Nanobody designs against a T9SS type A sorting domain-containing protein

Target sequence, from the Bacteroidota/Chlorobiota group: MGEIPENYSIQQNYPNPFNPSTKFTFSLPEENKVVINVFNAMGELVKEIDKGILSHGYFEQDFEMGTESSGMYFCQVLCTNTISGRTKSLTIKMVLMK

Starting nanobody sequence: QVQLVESGGGLVQPGGSLRLSCAASGFSISMADMGWYRQAPGKQRELVARFILGRTTLYADSVKGRFTISGDNAKNTVYLQMNSLKPEDTAVYYCNAQKVSIFGSDDEQDYWGQGTQVTVSS

Structure prediction before any mutation:
């Protein structure tokens, strides 16, 4: 495990398909404001998690979606560099199968 | 065509306030990552504030508590309320927009306004 990631990255969630809990990891090479958005298949936002400001490193995010319908979801980790203000979007597809 | 037009700059005394406006056309600010940057003479352009997808804010440490970024979707306009202004806030202020998609691109095209001068002096 490196202490400072070289790149922004996101790993596929596990388990996938999931019911109703899953997790994924992402990495930040530098300090970012991070918001996690979950969209349903129609592009509607169904969940938002404000992570605040995170330093460089590797992060694990747990999800529980027991109140949502079975189907496909997109999970977007939106990373905004706190110095440059540049935003990077890291997205994975998740399948809820109740 | 994407256009960003800044306004509201001017001369103000220390401790005063100004509100900058950035009127956007060619896209909806609710679907963009909007922001303000500033550049003082002889210095690099620096981040002031971001208004991410109309919901999430980020501020440079030097302006936290004094500046507030906000938006009005009906007018497709982003504002920077600047309070407790100091001489070191003197700069040209630029509006910036970055389009962000659900599927993400690392280097989405960004857009800049012409800038509006803010001068804080007695």
């Amino acid at each position: 495990m490196g202490e400072i990631p070289e790149n922004y990255s996101i790993q596929q969630n596990y388990p996938n398909p999931f019911n109703p809990s899953t997790k994924f990891t992402f990495s930040l090479p530098e300090e970012n404001k991070v918001v996690i958005n979950v969209f349903n298949a129609m592009g509607e936002l169904v969940k938002e998690i404000d992570k605040g400001i995170l330093s460089h490193g590797y992060f694990e995010q747990d999800f529980e979606m027991g109140t949502e319908s079975s189907g496909m979801y997109f999970c977007q980790v939106l990373c905004t560099n706190t110095i440059s203000g540049r935003t990077k979007s890291l997205t994975i597809k998740m399948v809820l199968m109740k | 065509q994407v256009q960003l037009v800044e306004s509201g700059g001017g001369l103000v005394q220390p401790g005063g306030s100004l509100r900058l406006s950035c009127a956007a056309s060619g896209f909806s600010i609710s679907m963009a990552d909007m922001g303000w940057y500033r550049q003082a003479p002889g210095k690099q352009r620096e981040l002031v504030a971001r208004f991410i997808l109309g919901r999430t804010t980020l501020y440079a440490d030097s302006v936290k508590g004094r500046f507030t970024i906000s938006g009005d979707n009906a007018k497709n306009t982003v504002y920077l309320q600047m309070n407790s202004l100091k001489p070191e806030d003197t700069a040209v202020y630029y509006c910036n927009a970055q389009k962000v998609s659900i599927f993400g691109s690392d280097d989405e095209q960004d857009y800049w306004g012409q800038g509006t001068q803010v001068t804080v002096s007695s």

The site lay mostly on the target's strands, from Lys33, Phe39 and Glu48 across Phe74 and Leu78 to Arg86 and Thr91, and included the loop at Thr82 to Ser84. The nanobody met it with all three CDRs and part of its framework. Numbering is sequential along each chain and follows no antibody scheme, and all mutations are in the binder. Every structure and binding outcome here was computed, not measured.

The first design combined L58P, S101T and D106N. Leu58 had packed on target Lys33 and Thr82, the Ser101 backbone had hydrogen-bonded to target Gln76, and Asp106 had formed a salt bridge with target Lys88. Together the mutations were predicted to impair binding severely. No reliable pose emerged, so the cause was unclear.

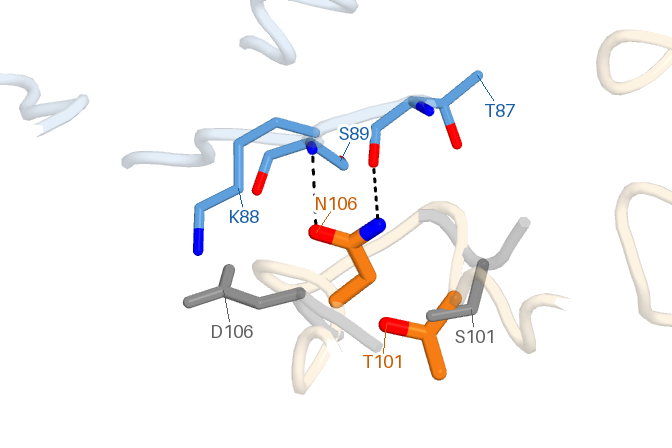
D106N and S101T near target Thr87, Lys88 and Ser89, with old side chains gray, new ones orange and target residues blue. Only one of the repeated predictions is pictured each time, with dashes for its possible hydrogen bonds; the description keeps to bonds found in a majority of the models.

I52P, F103Y and D106T replaced residues that touched target Leu78 and Thr80, Phe74, and Lys88, respectively. Predicted recognition was poorer than in the starting design. Tyr103 still lay against Phe74, but Pro52 only grazed Thr80 and Thr106 had no lasting contact. The lost packing and salt bridge may both have contributed.

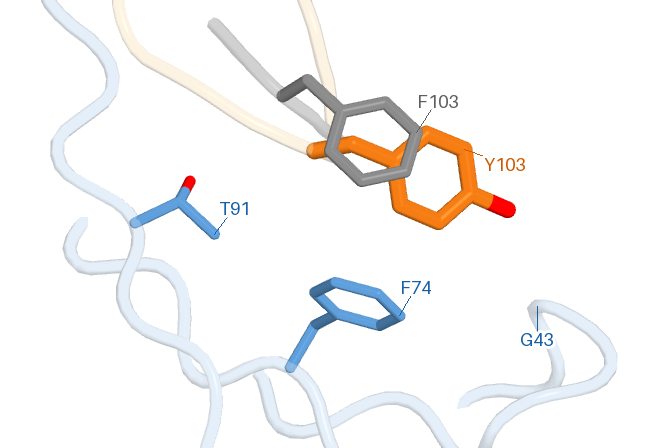
F103Y with target Gly43, Phe74 and Thr91.

D33V changed a CDR1 aspartate that hydrogen-bonded to target Thr87. Modelled binding improved, and this design became the current lead. Val33 packed on Thr87, and binder Val100 gained contact with target Leu78. Valine probably suited the threonine's methyl group while avoiding the cost of stripping water from a carboxylate.

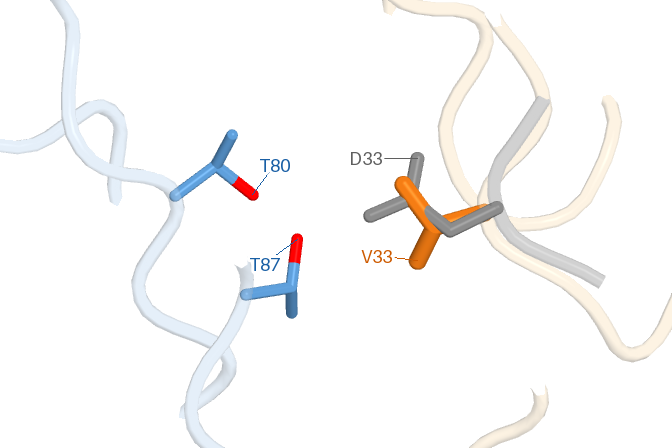
D33V with target Thr80 and Thr87.

V33P, R55W and T57N came next. Val33 had rested on target Thr87, Arg55 had bonded to target Asn37 and formed a salt bridge with Glu48, and Thr57 had brushed target Lys33. Predicted association deteriorated sharply. Pro33 kept its contact and Asn57 made none that lasted. Trp55 reached target Val35 and Leu78 and hydrogen-bonded to Glu48, but the missing charge pair, or backbone strain from proline, may have outweighed this.

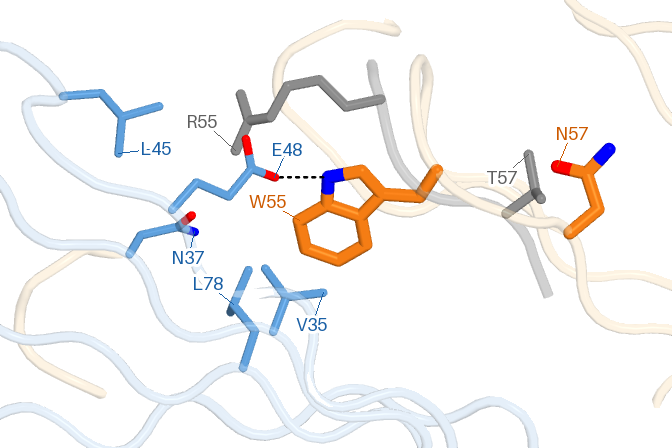
R55W and T57N with target Val35, Asn37, Leu45, Glu48 and Leu78.

R55Y and L58I altered the arginine paired with target Glu48 and the leucine on target Lys33 and Thr82. The pair was predicted to weaken binding greatly. Tyr55 lay against Glu48 without a salt bridge, and Ile58 traded Thr82 for Thr80. The lost positive charge was again a plausible cause, though it was not isolated.

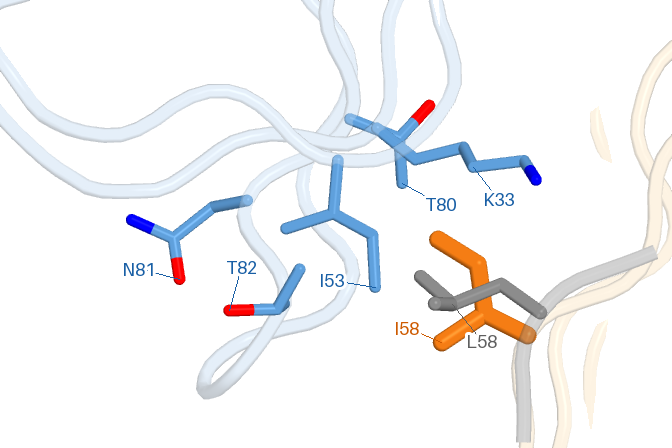
L58I with target Lys33, Ile53, Thr80, Asn81 and Thr82.

V33P and L58S replaced the valine on target Thr87 and the leucine on target Lys33 and Thr82. Computed recognition was far poorer than in the current lead. The model found no dependable pose. Proline may have distorted CDR1, and serine offers little of leucine's nonpolar surface.

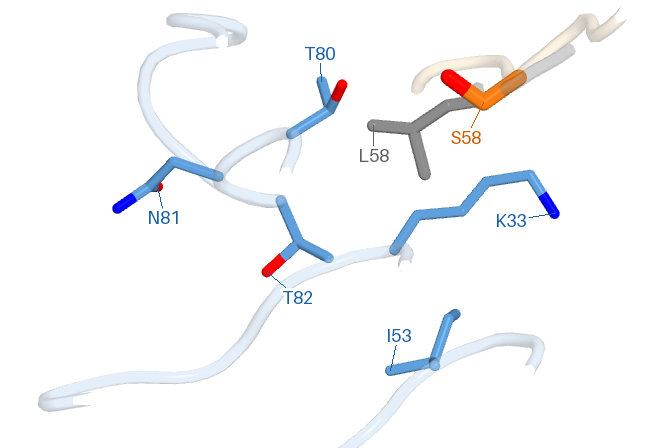
L58S with target Lys33, Ile53, Thr80, Asn81 and Thr82.

I52M and G104R changed an isoleucine on target Thr80 and a glycine just touching target Thr91. Predicted binding was essentially unchanged, and neither mutation was kept. Met52 settled on target Lys33 and Leu78, while Arg104 only skimmed Ser89 and Thr91. One nonpolar contact seemed to have been exchanged for another.

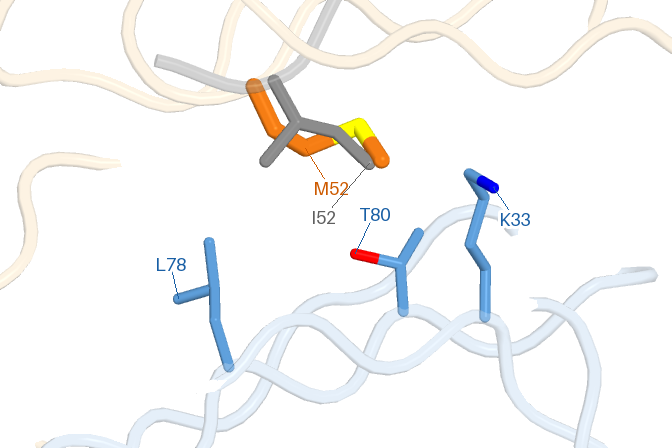
I52M with target Lys33, Leu78 and Thr80.

V33F, R55H and D110W replaced the valine on target Thr87 and the residues that formed salt bridges with target Glu48 and Arg86. Modelled association fell steeply. Phe33 stayed on Thr87 and Trp110 lay against Arg86, but His55 had no stable partner. The added aromatic packing apparently could not replace the charge pairs.

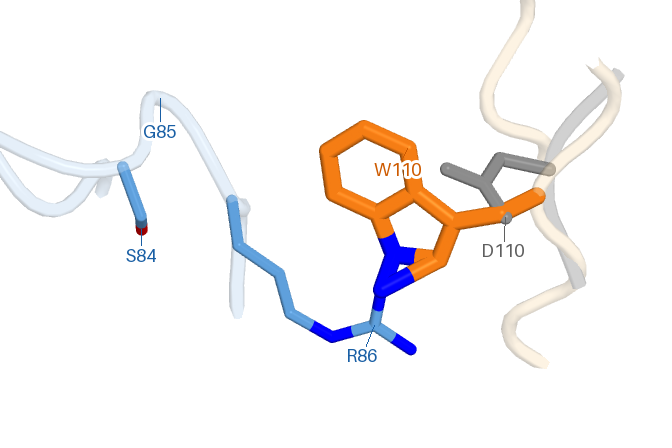
D110W with target Ser84, Gly85 and Arg86.

L53Y changed a CDR2 leucine resting on target Leu78. It had no clear predicted effect on binding and was not carried forward. Tyr53 kept that packing and added a hydrogen bond to target Gln76. The ring evidently fitted, but the new bond may only have repaid the loss of bonds to water.

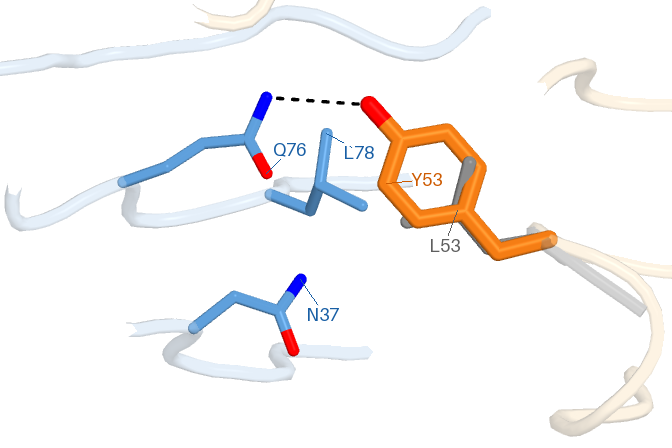
L53Y with target Asn37, Gln76 and Leu78.

I52L swapped the isoleucine on target Thr80 for its isomer. Predicted recognition about equalled that of the current lead, which was retained. Leu52 touched both Leu78 and Thr80 of the target, while binder Ser101 lost its backbone bond to Gln76. The position seemed to accept aliphatic chains of similar size.

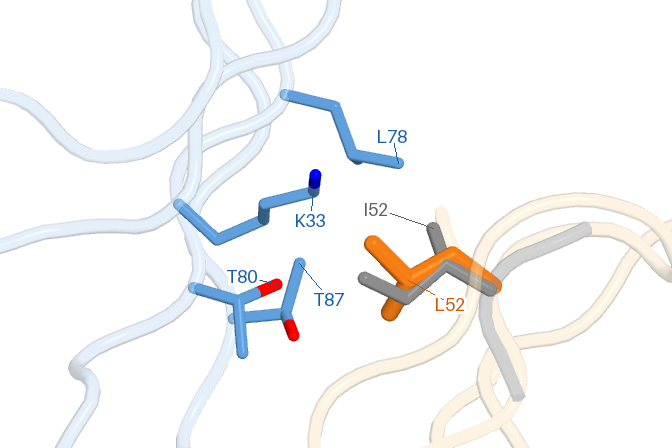
I52L with target Lys33, Leu78, Thr80 and Thr87.

R50F and D110F replaced an arginine hydrogen-bonded to the backbone of target Gly85 and the aspartate paired with target Arg86. Computed binding was reduced. Phe50 packed on target Thr80, Thr82 and Gly85, and Phe110 on Gly85 and Arg86. Both original polar bonds were gone, and framework Tyr37 and Leu47 lost packing around target Ser84, suggesting that the rings disturbed the fit there.

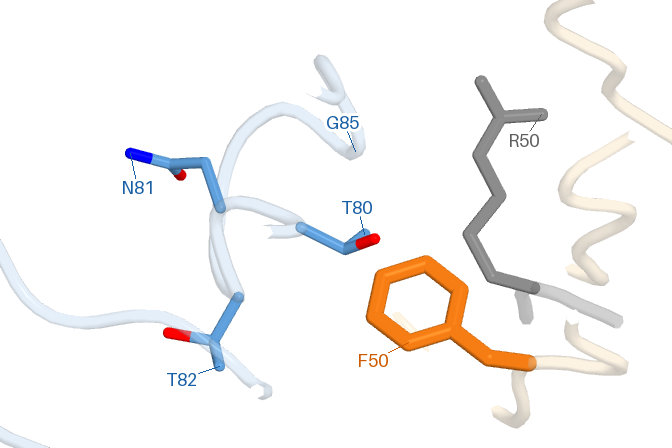
R50F with target Thr80, Asn81, Thr82 and Gly85.

V33K and G104N changed the valine on target Thr87 and the glycine at the edge of target Thr91. Predicted association deteriorated badly, and no credible pose was obtained. Position 104 had tolerated arginine in another combination, so a long, charged lysine in the nonpolar contact at 33 was the likelier cause.

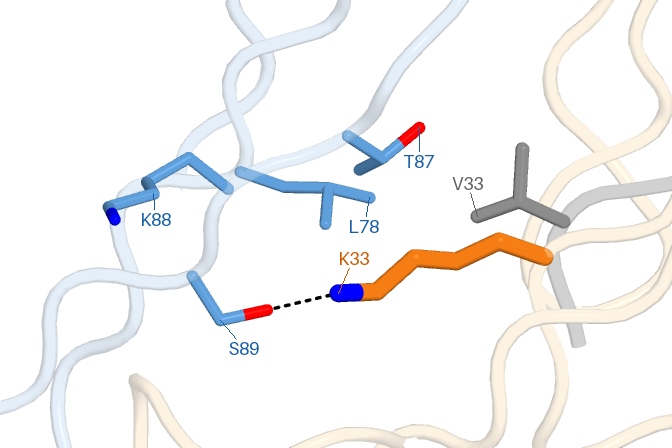
V33K with target Leu78, Thr87, Lys88 and Ser89.

L53F, Q98E and V100F were introduced together. Leu53 and Val100 had packed on target Leu78, and Gln98 had touched target Thr87 and bonded to its backbone. The set was predicted to improve binding and became the current lead. Phe53 stayed on Leu78. Glu98 kept the backbone bond and added a hydrogen bond to Thr87 and a salt bridge with target Arg86. Phe100 covered target Thr87 and Ser89, and binder Met31 reached target Phe39. Charge pairing and broader packing could each have helped.

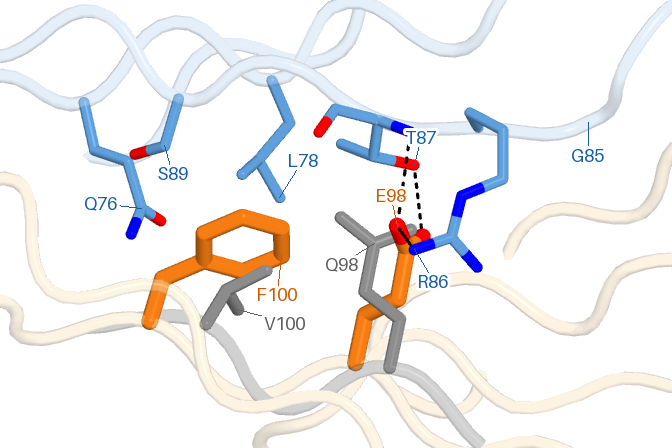
Q98E and V100F with target Gln76, Leu78, Gly85, Arg86, Thr87 and Ser89.

E98V replaced the glutamate bonded to target Arg86 and Thr87. Modelled recognition was much poorer than in the current lead. Val98 made no steady contact, and binder Val33 and Ile52 lost their packing on target Thr87 and Thr80. The glutamate's polar network probably held the neighbouring residues in place as well.

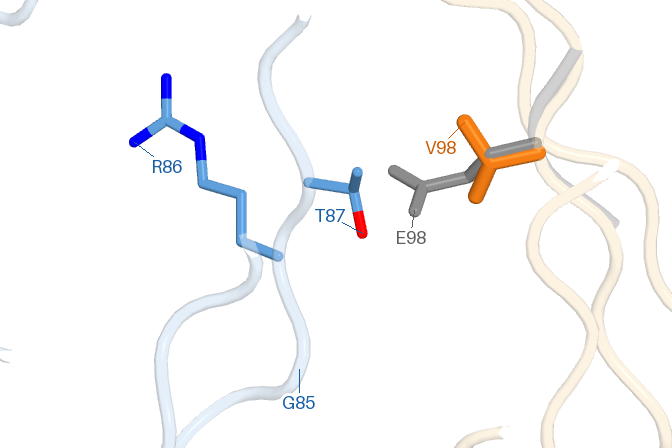
E98V with target Gly85, Arg86 and Thr87.

F100L changed the phenylalanine lying across target Thr87 and Ser89. Predicted binding declined. Leu100 reached only Thr87, and binder Met31 left target Phe39. As leucine is also nonpolar, the size and flatness of the ring seemed to matter.

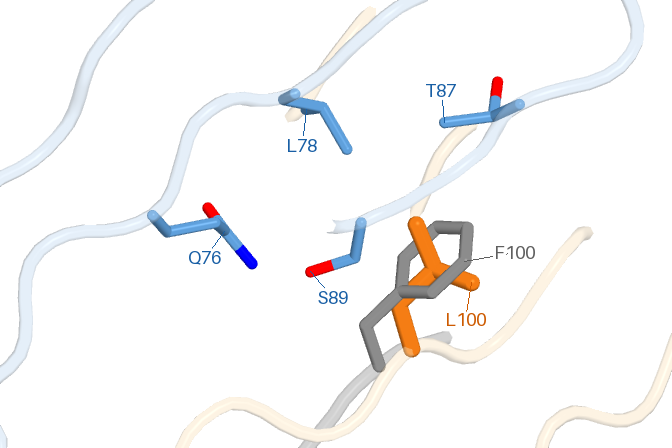
F100L with target Gln76, Leu78, Thr87 and Ser89.

F100D and E108K replaced the same phenylalanine and a glutamate that barely reached target Thr87. Computed association weakened. Lys108 hydrogen-bonded to Thr87, but Asp100 only brushed target Gln76 and Ser89, and the contact between binder Met31 and target Phe39 again disappeared. This was consistent with a preference for a ring at 100.

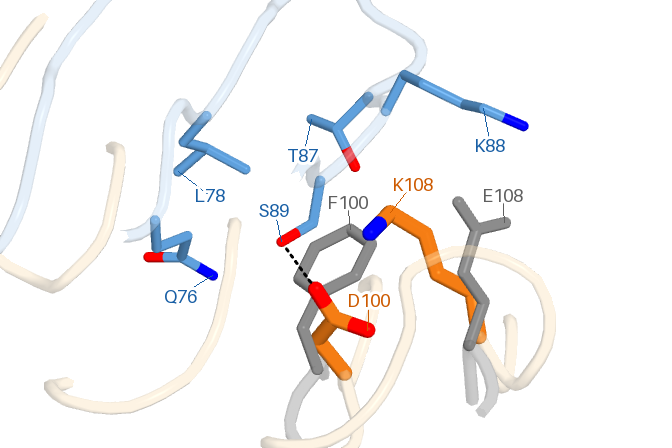
F100D and E108K with target Gln76, Leu78, Thr87, Lys88 and Ser89.

R55E, T56W and F103S changed residues that touched target Glu48, Lys33 and Val35, and Gly43 and Phe74, respectively. They were predicted to impair binding heavily. The nanobody adopted a different pose, with Trp56 on target Phe74 and Thr91 to Lys93, and neither Glu55 nor Ser103 engaged. Repulsion from Glu48, crowding at 56 and the loss of the ring at 103 could each have disfavored the original pose.

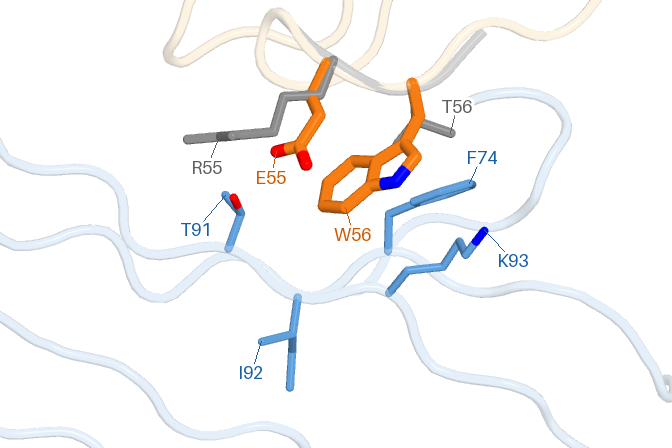
T56W and R55E with target Phe74, Thr91, Ile92 and Lys93, the old binder laid onto the new pose.

F53Y and T56A changed the phenylalanine on target Leu78 and the threonine on target Lys33 and Val35. Predicted recognition was better than in the current lead, and both were kept. Tyr53 held Leu78 and hydrogen-bonded to target Gln76, Ala56 made only light contact, and binder Phe100 also reached Leu78. The smaller residue at 56 may have let CDR2 settle. Tyr53 had been neutral against leucine in an earlier lead, so the hydrogen bond could not be given sole credit.

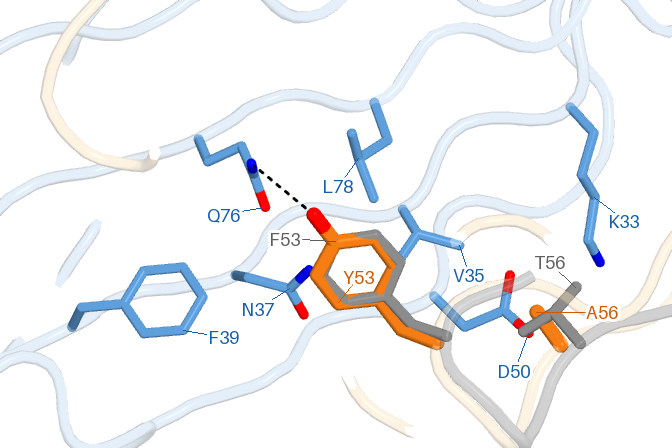
F53Y and T56A with target Lys33, Val35, Asn37, Phe39, Asp50, Gln76 and Leu78.

This last design was the best overall. It differed from the start by D33V, L53Y, T56A, Q98E and V100F, had a confidently modelled interface, and was predicted to bind far better.

Final nanobody sequence: QVQLVESGGGLVQPGGSLRLSCAASGFSISMAVMGWYRQAPGKQRELVARFIYGRATLYADSVKGRFTISGDNAKNTVYLQMNSLKPEDTAVYYCNAEKFSIFGSDDEQDYWGQGTQVTVSS

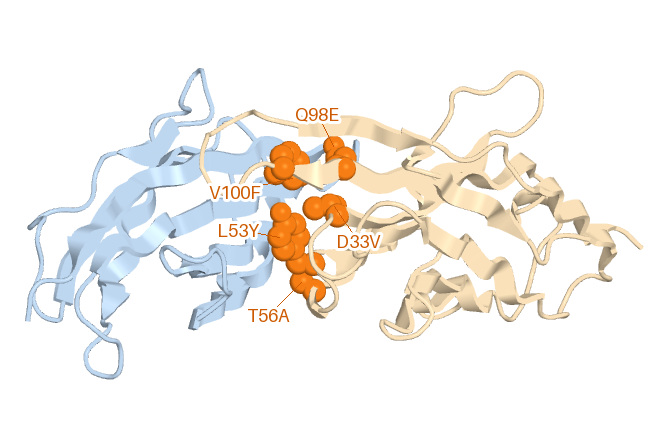
The final complex, with the target pale blue, the binder pale orange and side chains that differ from the start as orange spheres.

The predictions favored a binder that grips target Arg86 and Thr87 with both polar bonds and close packing. Glu98 supplied the salt bridge and hydrogen bonds, Val33 a compact nonpolar contact, and Phe100 a ring spanning target Leu78, Thr87 and Ser89. Single mutations supported each of these choices. Designs with several mutations also favored keeping Arg55 opposite target Glu48, Asp110 opposite Arg86, Arg50 at the Gly85 backbone and Leu58 on Thr82. Binder position 52 accepted isoleucine, leucine or methionine, and tyrosine at 53 did well alongside alanine at 56. Binder Met31, Ile102 and Phe103 covered the target's aromatic Phe39 and Phe74.

The predictions argued against trading salt bridges for aromatic bulk, putting valine at 98, shrinking the ring at 100 or placing a charge at 33. Every design with a proline at 33, 52 or 58 also fared worse, although each carried other mutations.